Questions and answers on a minibinder for a GNAT acetyltransferase

The target is a GNAT-family acetyltransferase from Oscillospiraceae, possibly one domain of a longer protein. Enzymes of this family typically move an acetyl group from acetyl-CoA to another molecule. The binder is a 66-residue minibinder.

Target sequence: MQIIFYPQQDSSQELREQILALEDRAWPSLRGAPWPQREHRVSLCGKENGLLIAHAAVAAAALSYKGQSYRAFGLCEVVVAPEYRGRGLALALIAAARETMQREGADLCVFTCEPELCGLYTRAGWRQLDRLSVCGGTAPGALHSDSLGLCTLLSLFSPKAVSHQSDFACGELILPLEEGELW

Starting binder sequence: MKKLRLIITESGFFFLYDEEKNTMYPLSFDKEEAEKKLKEEFGIEVKDIEVIETKDGEINLENFKL

Structure prediction before any mutation:
């Protein structure tokens, strides 16, 4: 597998259709919705023999938290085609995403996942934090990760973020997302 | 002109990175397997490639109370 990086503005119609087909298999309840449904920074596209077999999206936003401003990155839409699972491809893809975030100057990465997937992300270098949660904005219907039973994954990359690491021991990170969105 | 670099991530994963194609080729978490793949699949010896180790944000001090 090779992992090719496409900034969102550089995605062709053909690439968008391939990503949509892959995501429709993973999330059938979202079938019929166009891709992309949210703004993101870059797509990581796993290809083998000319086929798109894996995808992840990297998002970024400004985070204000406990008196500091951070360039926060998120990892979204991680998928591997079912017939290619069990080969370590997801682990390679998320390791590449983590590396890209650091190279692009992220202060930190934070996102959420189903509990059964936490071990995958901790192998790639994120920490699971039981007392930290994420909220998808300030609207009344904003999603809260703890209410959804999701695990929170965090990496601190910059010296600024590391110097404030105790701030992340517990709390709620409010991301500037639209209602119904969560990383 | 050689635009290829060996990236060792903070978690210890080895990638071959082609900057011109903006493409990463996964190798391994295991150093010996990564070097073997680099040689066998790409014809590259480790001594002949620029190596980048990612170590940003390194120090998490454990606060053990004595």
């Amino acid at each position: 597998m090779q992992i090719i990086f496409y900034p969102q503005q550089d995605s062709s119609q053909e690439l968008r259709e391939q990503i949509l087909a892959l995501e429709d298999r993973a999330w059938p309840s979202l079938r019929g919705a166009p891709w992309p449904q949210r703004e993101h920074r870059v797509s990581l596209c796993g290809k083998e023999n000319g086929l798109l077999i894996a995808h992840a999206a990297v998002a970024a936003a400004a985070l204000s938290y406990k008196g500091q401003s951070y360039r926060a990155f998120g990892l979204c839409e991680v998928v591997v085609a079912p017939e290619y699972r069990g080969r370590g491809l997801a682990l390679a893809l998320i390791a590449a995403a983590r590396e890209t975030m650091q190279r692009e100057g992220a202060d930190l990465c934070v996102f959420t996942c189903e509990p059964e997937l936490c071990g995958l992300y901790t192998r790639a270098g994120w920490r699971q934090l039981d007392r930290l949660s994420v909220c998808g904005g300030t609207a009344p219907g904003a999603l809260h990760s703890d209410s959804l039973g999701l695990c929170t994954l965090l990496s601190l990359f910059s010296p600024k973020a590391v110097s404030h690491q105790s701030d992340f021991a517990c709390g709620e990170l409010i991301l500037p997302l639209e209602e119904g969105e969560l990383w | 002109m050689k635009k290829l670099r060996l990236i060792i991530t903070e978690s210890g994963f080895f990638f071959l990175y082609d900057e011109e194609k903006n493409t990463m080729y996964p190798l391994s978490f295991d150093k010996e397997e990564a070097e073997k793949k680099l040689k066998e699949e790409f014809g590259i010896e480790v001594k002949d490639i620029e190596v980048i180790e990612t170590k940003d944000g390194e120090i998490n001090l454990e606060n053990f109370k004595l």

The site combines a target helix running through L91, A92, A95, A96, R98, E99, Q102 and R103 with the edge strand Q2 to F5 and a stretch around F157. It is greasy at the alanines and charged further along. In the starting binder, F13 and F15 lie against the alanines, while E10 forms a salt bridge with target R98. Binder strand 3, from N22 to P26, runs beside the target's edge strand, where N22 and M24 make backbone hydrogen bonds to F5 and I3. Binder G57 makes another to F157.

Each variant below carries one mutation and is compared with the incumbent, the best design so far. Structures and outcomes alike are computed, not measured: a structure prediction model scores each variant's interface, and that score is all we know about binding.

Q: I would appreciate it if you could let me know whether the G57→E substitution tends to improve or spoil binding to the target.

A: It tends to spoil it, by a large predicted margin, so the incumbent stays. G57 sits in a binder loop, its backbone hydrogen-bonded to target F157. With glutamate there, the model can't settle on a trustworthy complex, so there are no new contacts to read. Glycine has no side chain, and a bulky, charged one probably doesn't suit this close backbone contact.

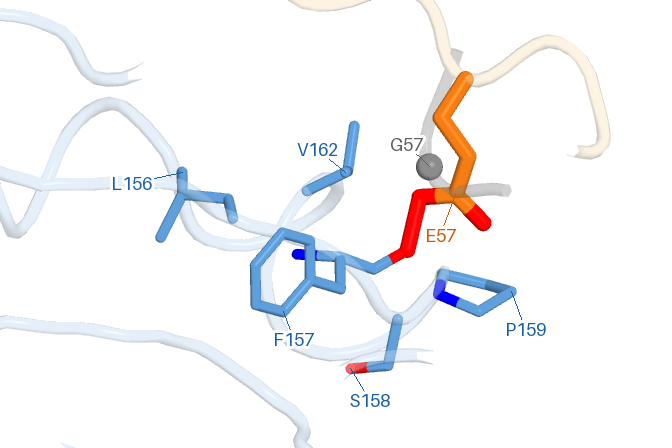
G57→E in close-up, with the old side chain gray, the new one orange and target residues L156, F157, S158, P159 and V162 blue. Only one of the repeated predictions is pictured each time, with dashes for its possible hydrogen bonds; the description keeps to bonds found in a majority of the models.

Q: hey, L61→I: good idea or bad idea for binding?

A: Neither, really. Predicted binding holds about steady, and the incumbent is kept. L61, in a loop, only grazes target Q165, and isoleucine has no lasting contact with the target at all. Elsewhere, T9 loses its touch on E99. Leucine and isoleucine are equally greasy and similar in size, so a small effect at the rim is unsurprising.

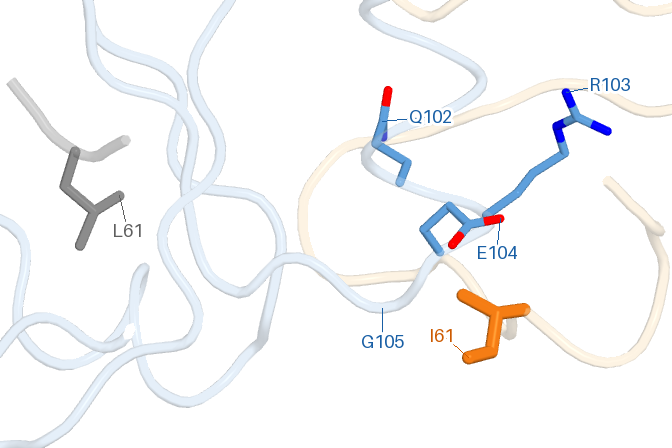
L61→I in close-up, the old binder laid onto the new pose, with target residues Q102, R103, E104 and G105.

Q: Is the Y25→R variant predicted to strengthen or weaken binding to the target?

A: Predicted to weaken it, and heavily; the incumbent stands. Y25 is on strand 3, its ring resting against target Q2. With arginine, the predicted complex is too uncertain to say where the new side chain goes. One likely reason is the swap of an aromatic ring for a long, charged chain.

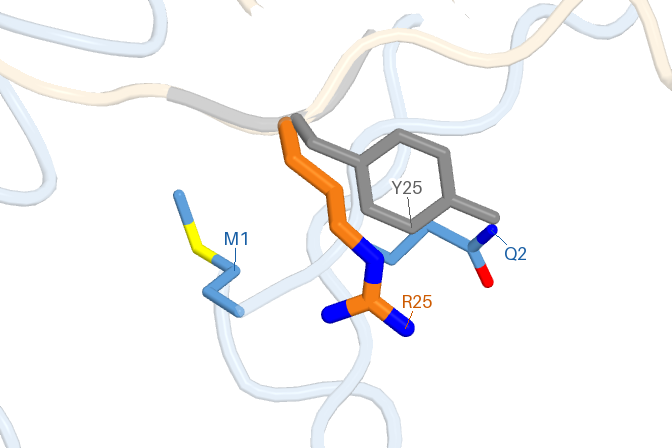
Y25→R in close-up, with target residues M1 and Q2.

Q: Is Y25→F expected to be affinity-enhancing or affinity-reducing?

A: Expected to be neither: the prediction is about level, and the incumbent remains. Phenylalanine keeps the contact with target Q2, though nearby T23 loses its contact with I4. Tyrosine and phenylalanine differ only by a hydroxyl, so the ring seems to matter more here than the polar group. That also fits the arginine result at this position.

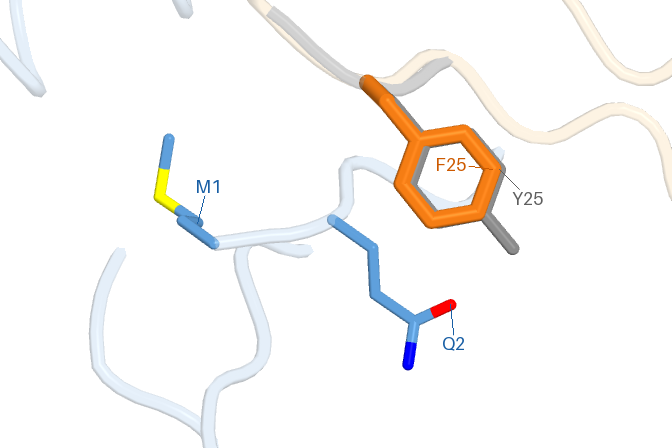
Y25→F in close-up, with target residues M1 and Q2.

Q: True or false: N22→E would cost the binder some of its binding to the target.

A: True; a large share of the predicted binding is lost, and the incumbent is unchanged. N22, on strand 3, is tied to target F5 twice over: backbone to backbone, and by a hydrogen bond from its side chain to F5's backbone. It also lies against F5. The glutamate variant gives no dependable complex. Glutamate is longer and negatively charged, so it probably can't stand in for asparagine's compact, neutral amide.

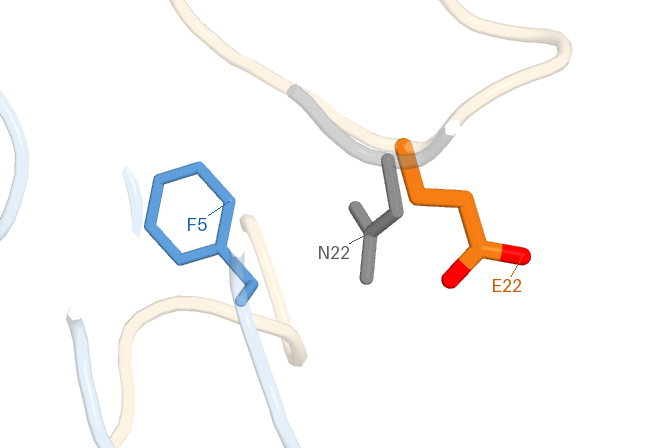
N22→E in close-up, the variant laid onto the earlier design's pose, with target residue F5.

Q: Which direction does the affinity for the target move with G57→K?

A: Downward, and far, according to the prediction; the incumbent holds. This is the loop glycine whose backbone bonds to target F157. Lysine, like glutamate before it, leaves the model unsure how the two proteins meet. Since opposite charges fail alike, the sign of the charge is unlikely to be the problem. The added bulk and polarity are likelier causes.

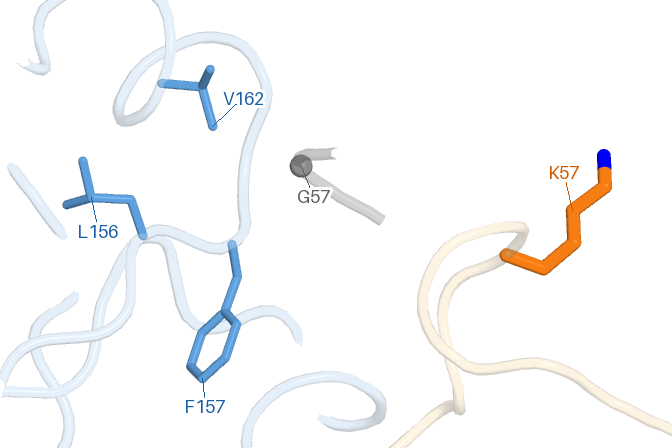
G57→K in close-up, the variant laid onto the earlier design's pose, with target residues L156, F157 and V162.

Q: Could you kindly tell me whether the E10→Q substitution tends to improve or spoil binding to the target?

A: It tends to improve it, with a large predicted gain, and this variant becomes the new incumbent. E10 sits in a loop and forms a salt bridge with target R98. Glutamine gives up that charge pairing but still rests against R98, while the whole binder shifts and neighboring S11 gains contact with A124. Losing a salt bridge would normally look like a cost, so these contacts don't fully explain the gain. Perhaps the neutral side chain fits the shifted pose better.

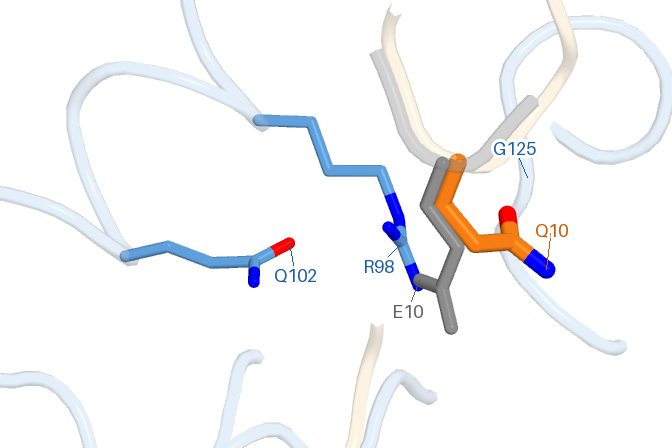
E10→Q in close-up, with target residues R98, Q102 and G125.

Q: hey, D56→A: good idea or bad idea for binding?

A: Bad idea; predicted binding drops sharply, and the incumbent with Q10 stays. In that incumbent, loop residue D56 makes a salt bridge with target R98. Alanine reaches nothing steadily, and the binder shifts. Some contacts appear in exchange: Q10 hydrogen-bonds to R98 instead of lying against it, I59 meets V162, and L61's backbone bonds to R127. They don't make up the difference, plausibly because nothing replaces the negative charge facing R98.

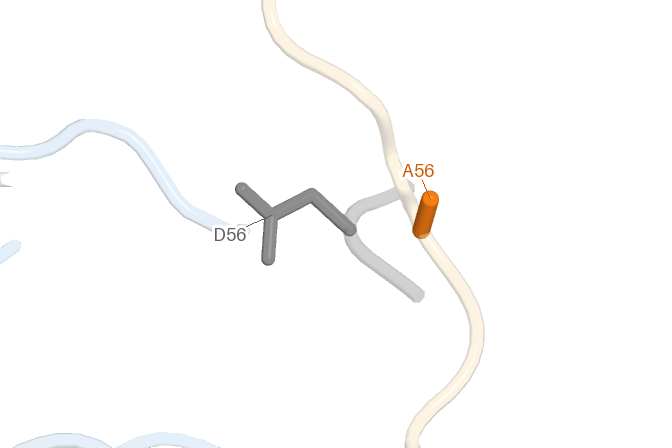
D56→A in close-up, the old binder laid onto the new pose, with no target residue near enough to be drawn.

Q: Is the E58→Y variant predicted to strengthen or weaken binding to the target?

A: Predicted to weaken it, by a wide margin; the incumbent is retained. E58 follows G57 in the loop and makes only slight contact with target F157 and P159. With tyrosine, no reliable arrangement emerges. So light a contact doesn't explain so large a loss, though a bulky ring may be hard to fit in this tight stretch.

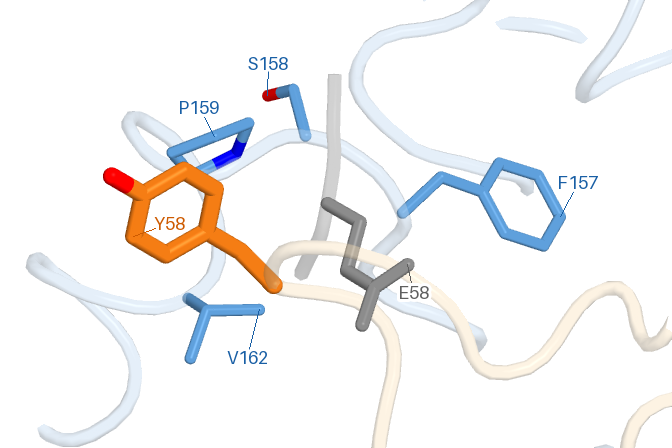
E58→Y in close-up, the variant laid onto the earlier design's pose, with target residues F157, S158, P159 and V162.

Q: Is F64→H expected to be affinity-enhancing or affinity-reducing?

A: Expected to be reducing: the variant is predicted worse, and the incumbent stays. F64, in the binder's tail, lies against target R103. Histidine makes no lasting contact with the target. Its ring is smaller and more polar than phenylalanine's, which may be why it doesn't hold the same spot.

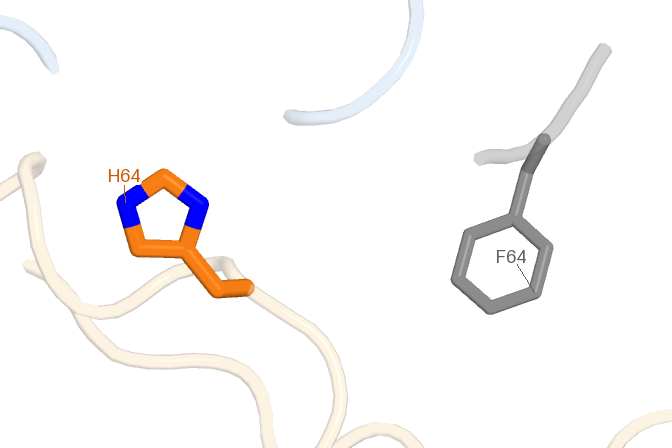
F64→H in close-up, the old binder laid onto the new pose, with no target residue near enough to be drawn.

Q: True or false: M24→Y would cost the binder some of its binding to the target.

A: True, with a large predicted loss; the incumbent is kept. M24 is central on strand 3. Its backbone pairs with target I3, and its side chain touches F5, A96 and E99, linking edge strand and helix. The tyrosine variant has no believable complex to inspect. A rigid, bulkier ring probably fits less well than methionine's slim, flexible chain.

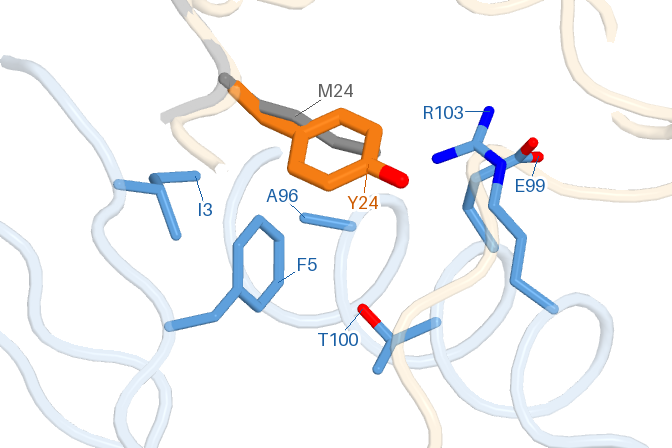
M24→Y in close-up, the variant laid onto the earlier design's pose, with target residues I3, F5, A96, E99, T100 and R103.

Q: Which direction does the affinity for the target move with M24→A?

A: Downward again, by a large predicted amount, so the incumbent carries on. Alanine keeps the backbone bond to target I3 and the contact with F5, but no longer reaches A96 or E99. The binder also shifts, and Q10 loses R98 while T23 loses I4. Alanine is probably too short here, just as tyrosine may be too bulky.

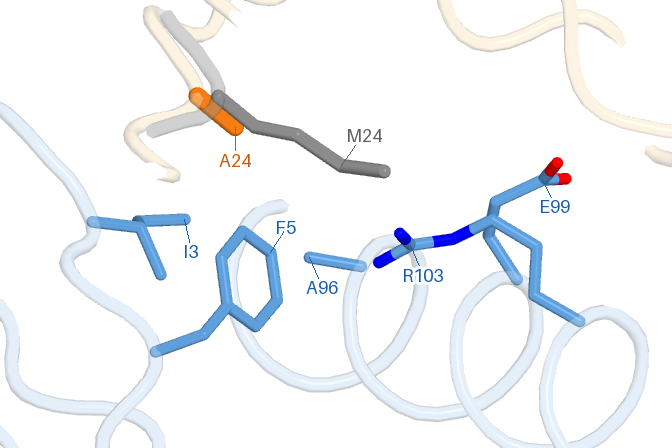
M24→A in close-up, with target residues I3, F5, A96, E99 and R103.

Q: Would you let me know whether the F29→M substitution tends to improve or spoil binding to the target?

A: It tends to improve it; the prediction is plainly better, and this variant becomes the incumbent. F29 is a loop residue touching target L91 and R123. Methionine keeps L91 and gives up R123. Meanwhile F13 gains contact with L91, and F15 with A92. The slimmer, more flexible side chain may leave its aromatic neighbors more room on the greasy part of the helix.

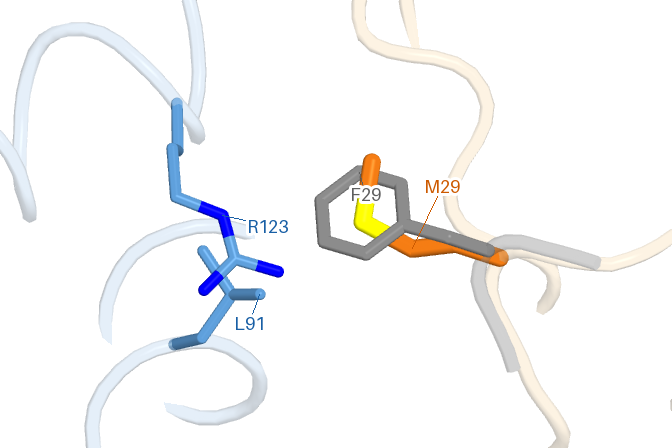
F29→M in close-up, with target residues L91 and R123.

Q: hey, I52→V: good idea or bad idea for binding?

A: Bad idea; predicted binding falls, and the incumbent with Q10 and M29 remains. I52, on strand 4, just reaches target R103, and valine, slightly shorter, has no steady contact. The lost reach may contribute, but so faint a contact hardly accounts for the drop by itself.

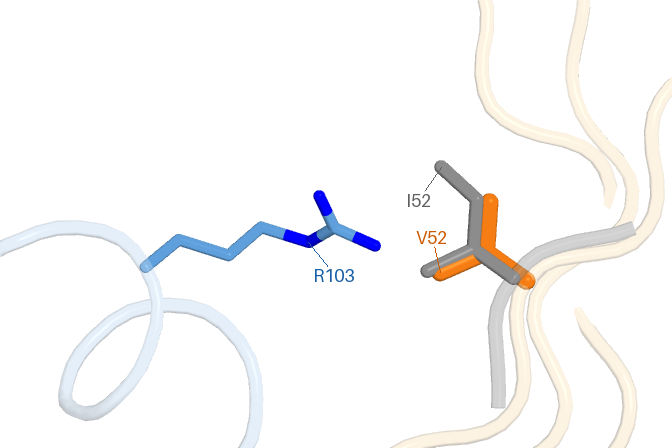
I52→V in close-up, with target residue R103.

Q: Is the F64→I variant predicted to strengthen or weaken binding to the target?

A: Predicted to weaken it, so the incumbent is unchanged. Isoleucine leaves target R103 and rests on Q165 and S166 instead, while L61 picks up L129. Those new contacts don't compensate. Histidine also lost R103 at this position, so a large, greasy ring there seems to be what helps.

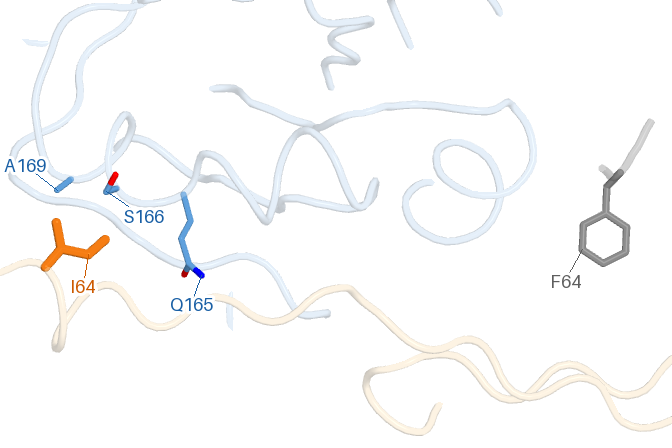
F64→I in close-up, the old binder laid onto the new pose, with target residues Q165, S166 and A169.

Q: Is F13→Y expected to be affinity-enhancing or affinity-reducing?

A: Expected to be enhancing: the prediction is plainly better, and the tyrosine variant becomes the incumbent. F13, on strand 2, lies against target L91, A92 and A95, and tyrosine keeps all three. The one listed gain is away from the mutation, where K55's backbone forms a hydrogen bond to Q102. The ring still suits this greasy surface and the added hydroxyl is evidently tolerated, but the contacts don't show why it scores higher.

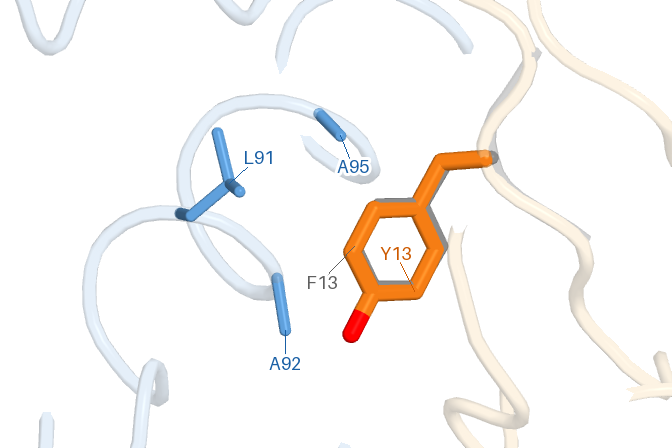
F13→Y in close-up, with target residues L91, A92 and A95.

Q: True or false: T9→M would cost the binder some of its binding to the target.

A: True; much of the predicted binding is lost, and the incumbent stays. T9, on strand 1, lightly touches target A95 and E99. With methionine, the model offers no pose worth trusting. The longer, greasier side chain may be too large for this spot, though the slight original contact doesn't explain the scale of the loss.

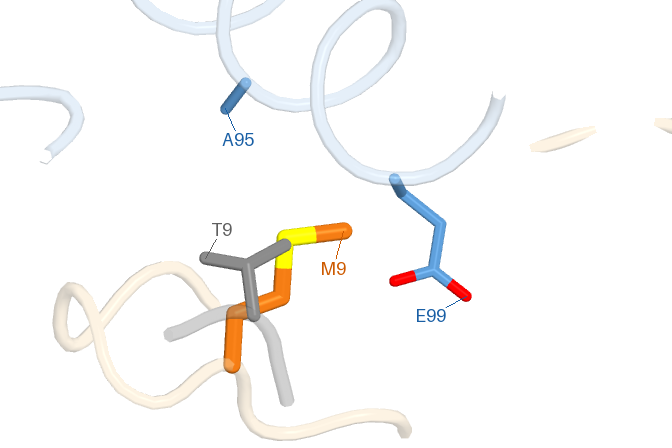
T9→M in close-up, with target residues A95 and E99.

Q: Which direction does the affinity for the target move with Q10→R?

A: Downward, with a large predicted loss; the incumbent is kept. Arginine puts a positive charge close to target R98, which is also positive, and the two should repel. The binder shifts, and the neighboring loop loses three hydrogen bonds: T54 to R103, and K55's backbone and D56 to Q102.

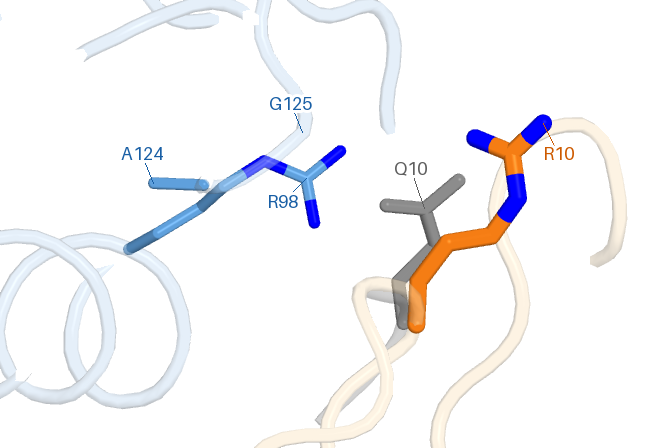
Q10→R in close-up, with target residues R98, A124 and G125.

The best design overall is therefore the starting binder with E10→Q, F29→M and F13→Y, predicted to be far better than the start.

Final binder sequence: MKKLRLIITQSGYFFLYDEEKNTMYPLSMDKEEAEKKLKEEFGIEVKDIEVIETKDGEINLENFKL

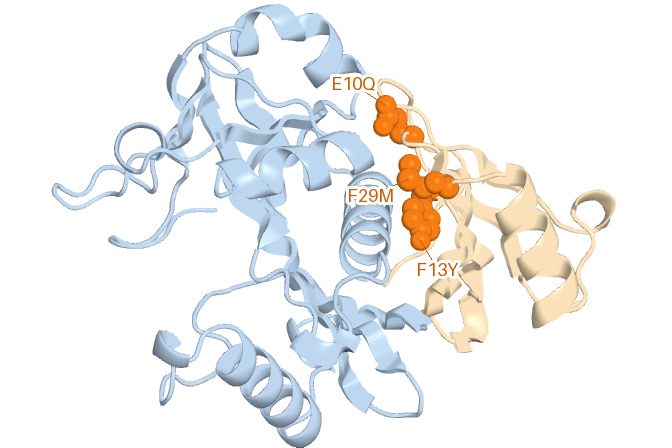
The whole final complex, target pale blue and binder pale orange, with the side chains that differ from the start shown as orange spheres.

What does this target want from a binder? The predictions favor a strand laid along its edge strand, Q2 to F5. There, position 22 wants asparagine, for its bonds to F5. Position 24 wants a methionine-like chain, long enough to reach A96 and E99 but slim, since both alanine and tyrosine fail. Position 25 wants an aromatic ring over Q2, with or without a hydroxyl, and not arginine.

Against the helix, aromatic residues at 13 and 15 cover L91, A92, A95 and A96. Tyrosine is favored over phenylalanine at 13, and methionine over phenylalanine at 29. Position 15 was never varied, so its role is read from contacts alone.

Around R98, the predictions favor a neutral glutamine at 10 and an aspartate at 56. Avoid a positive charge at 10, and don't assume that a salt bridge there is best: glutamate was predicted far worse than glutamine. Keep glycine at 57, where side chains of either charge fail beside F157, and avoid tyrosine at 58 and methionine at 9. At 64, a phenylalanine against R103 is favored over histidine or isoleucine. Small trims at the rim are less predictable: L61→I changes little, while I52→V costs something, for reasons the contacts only partly show.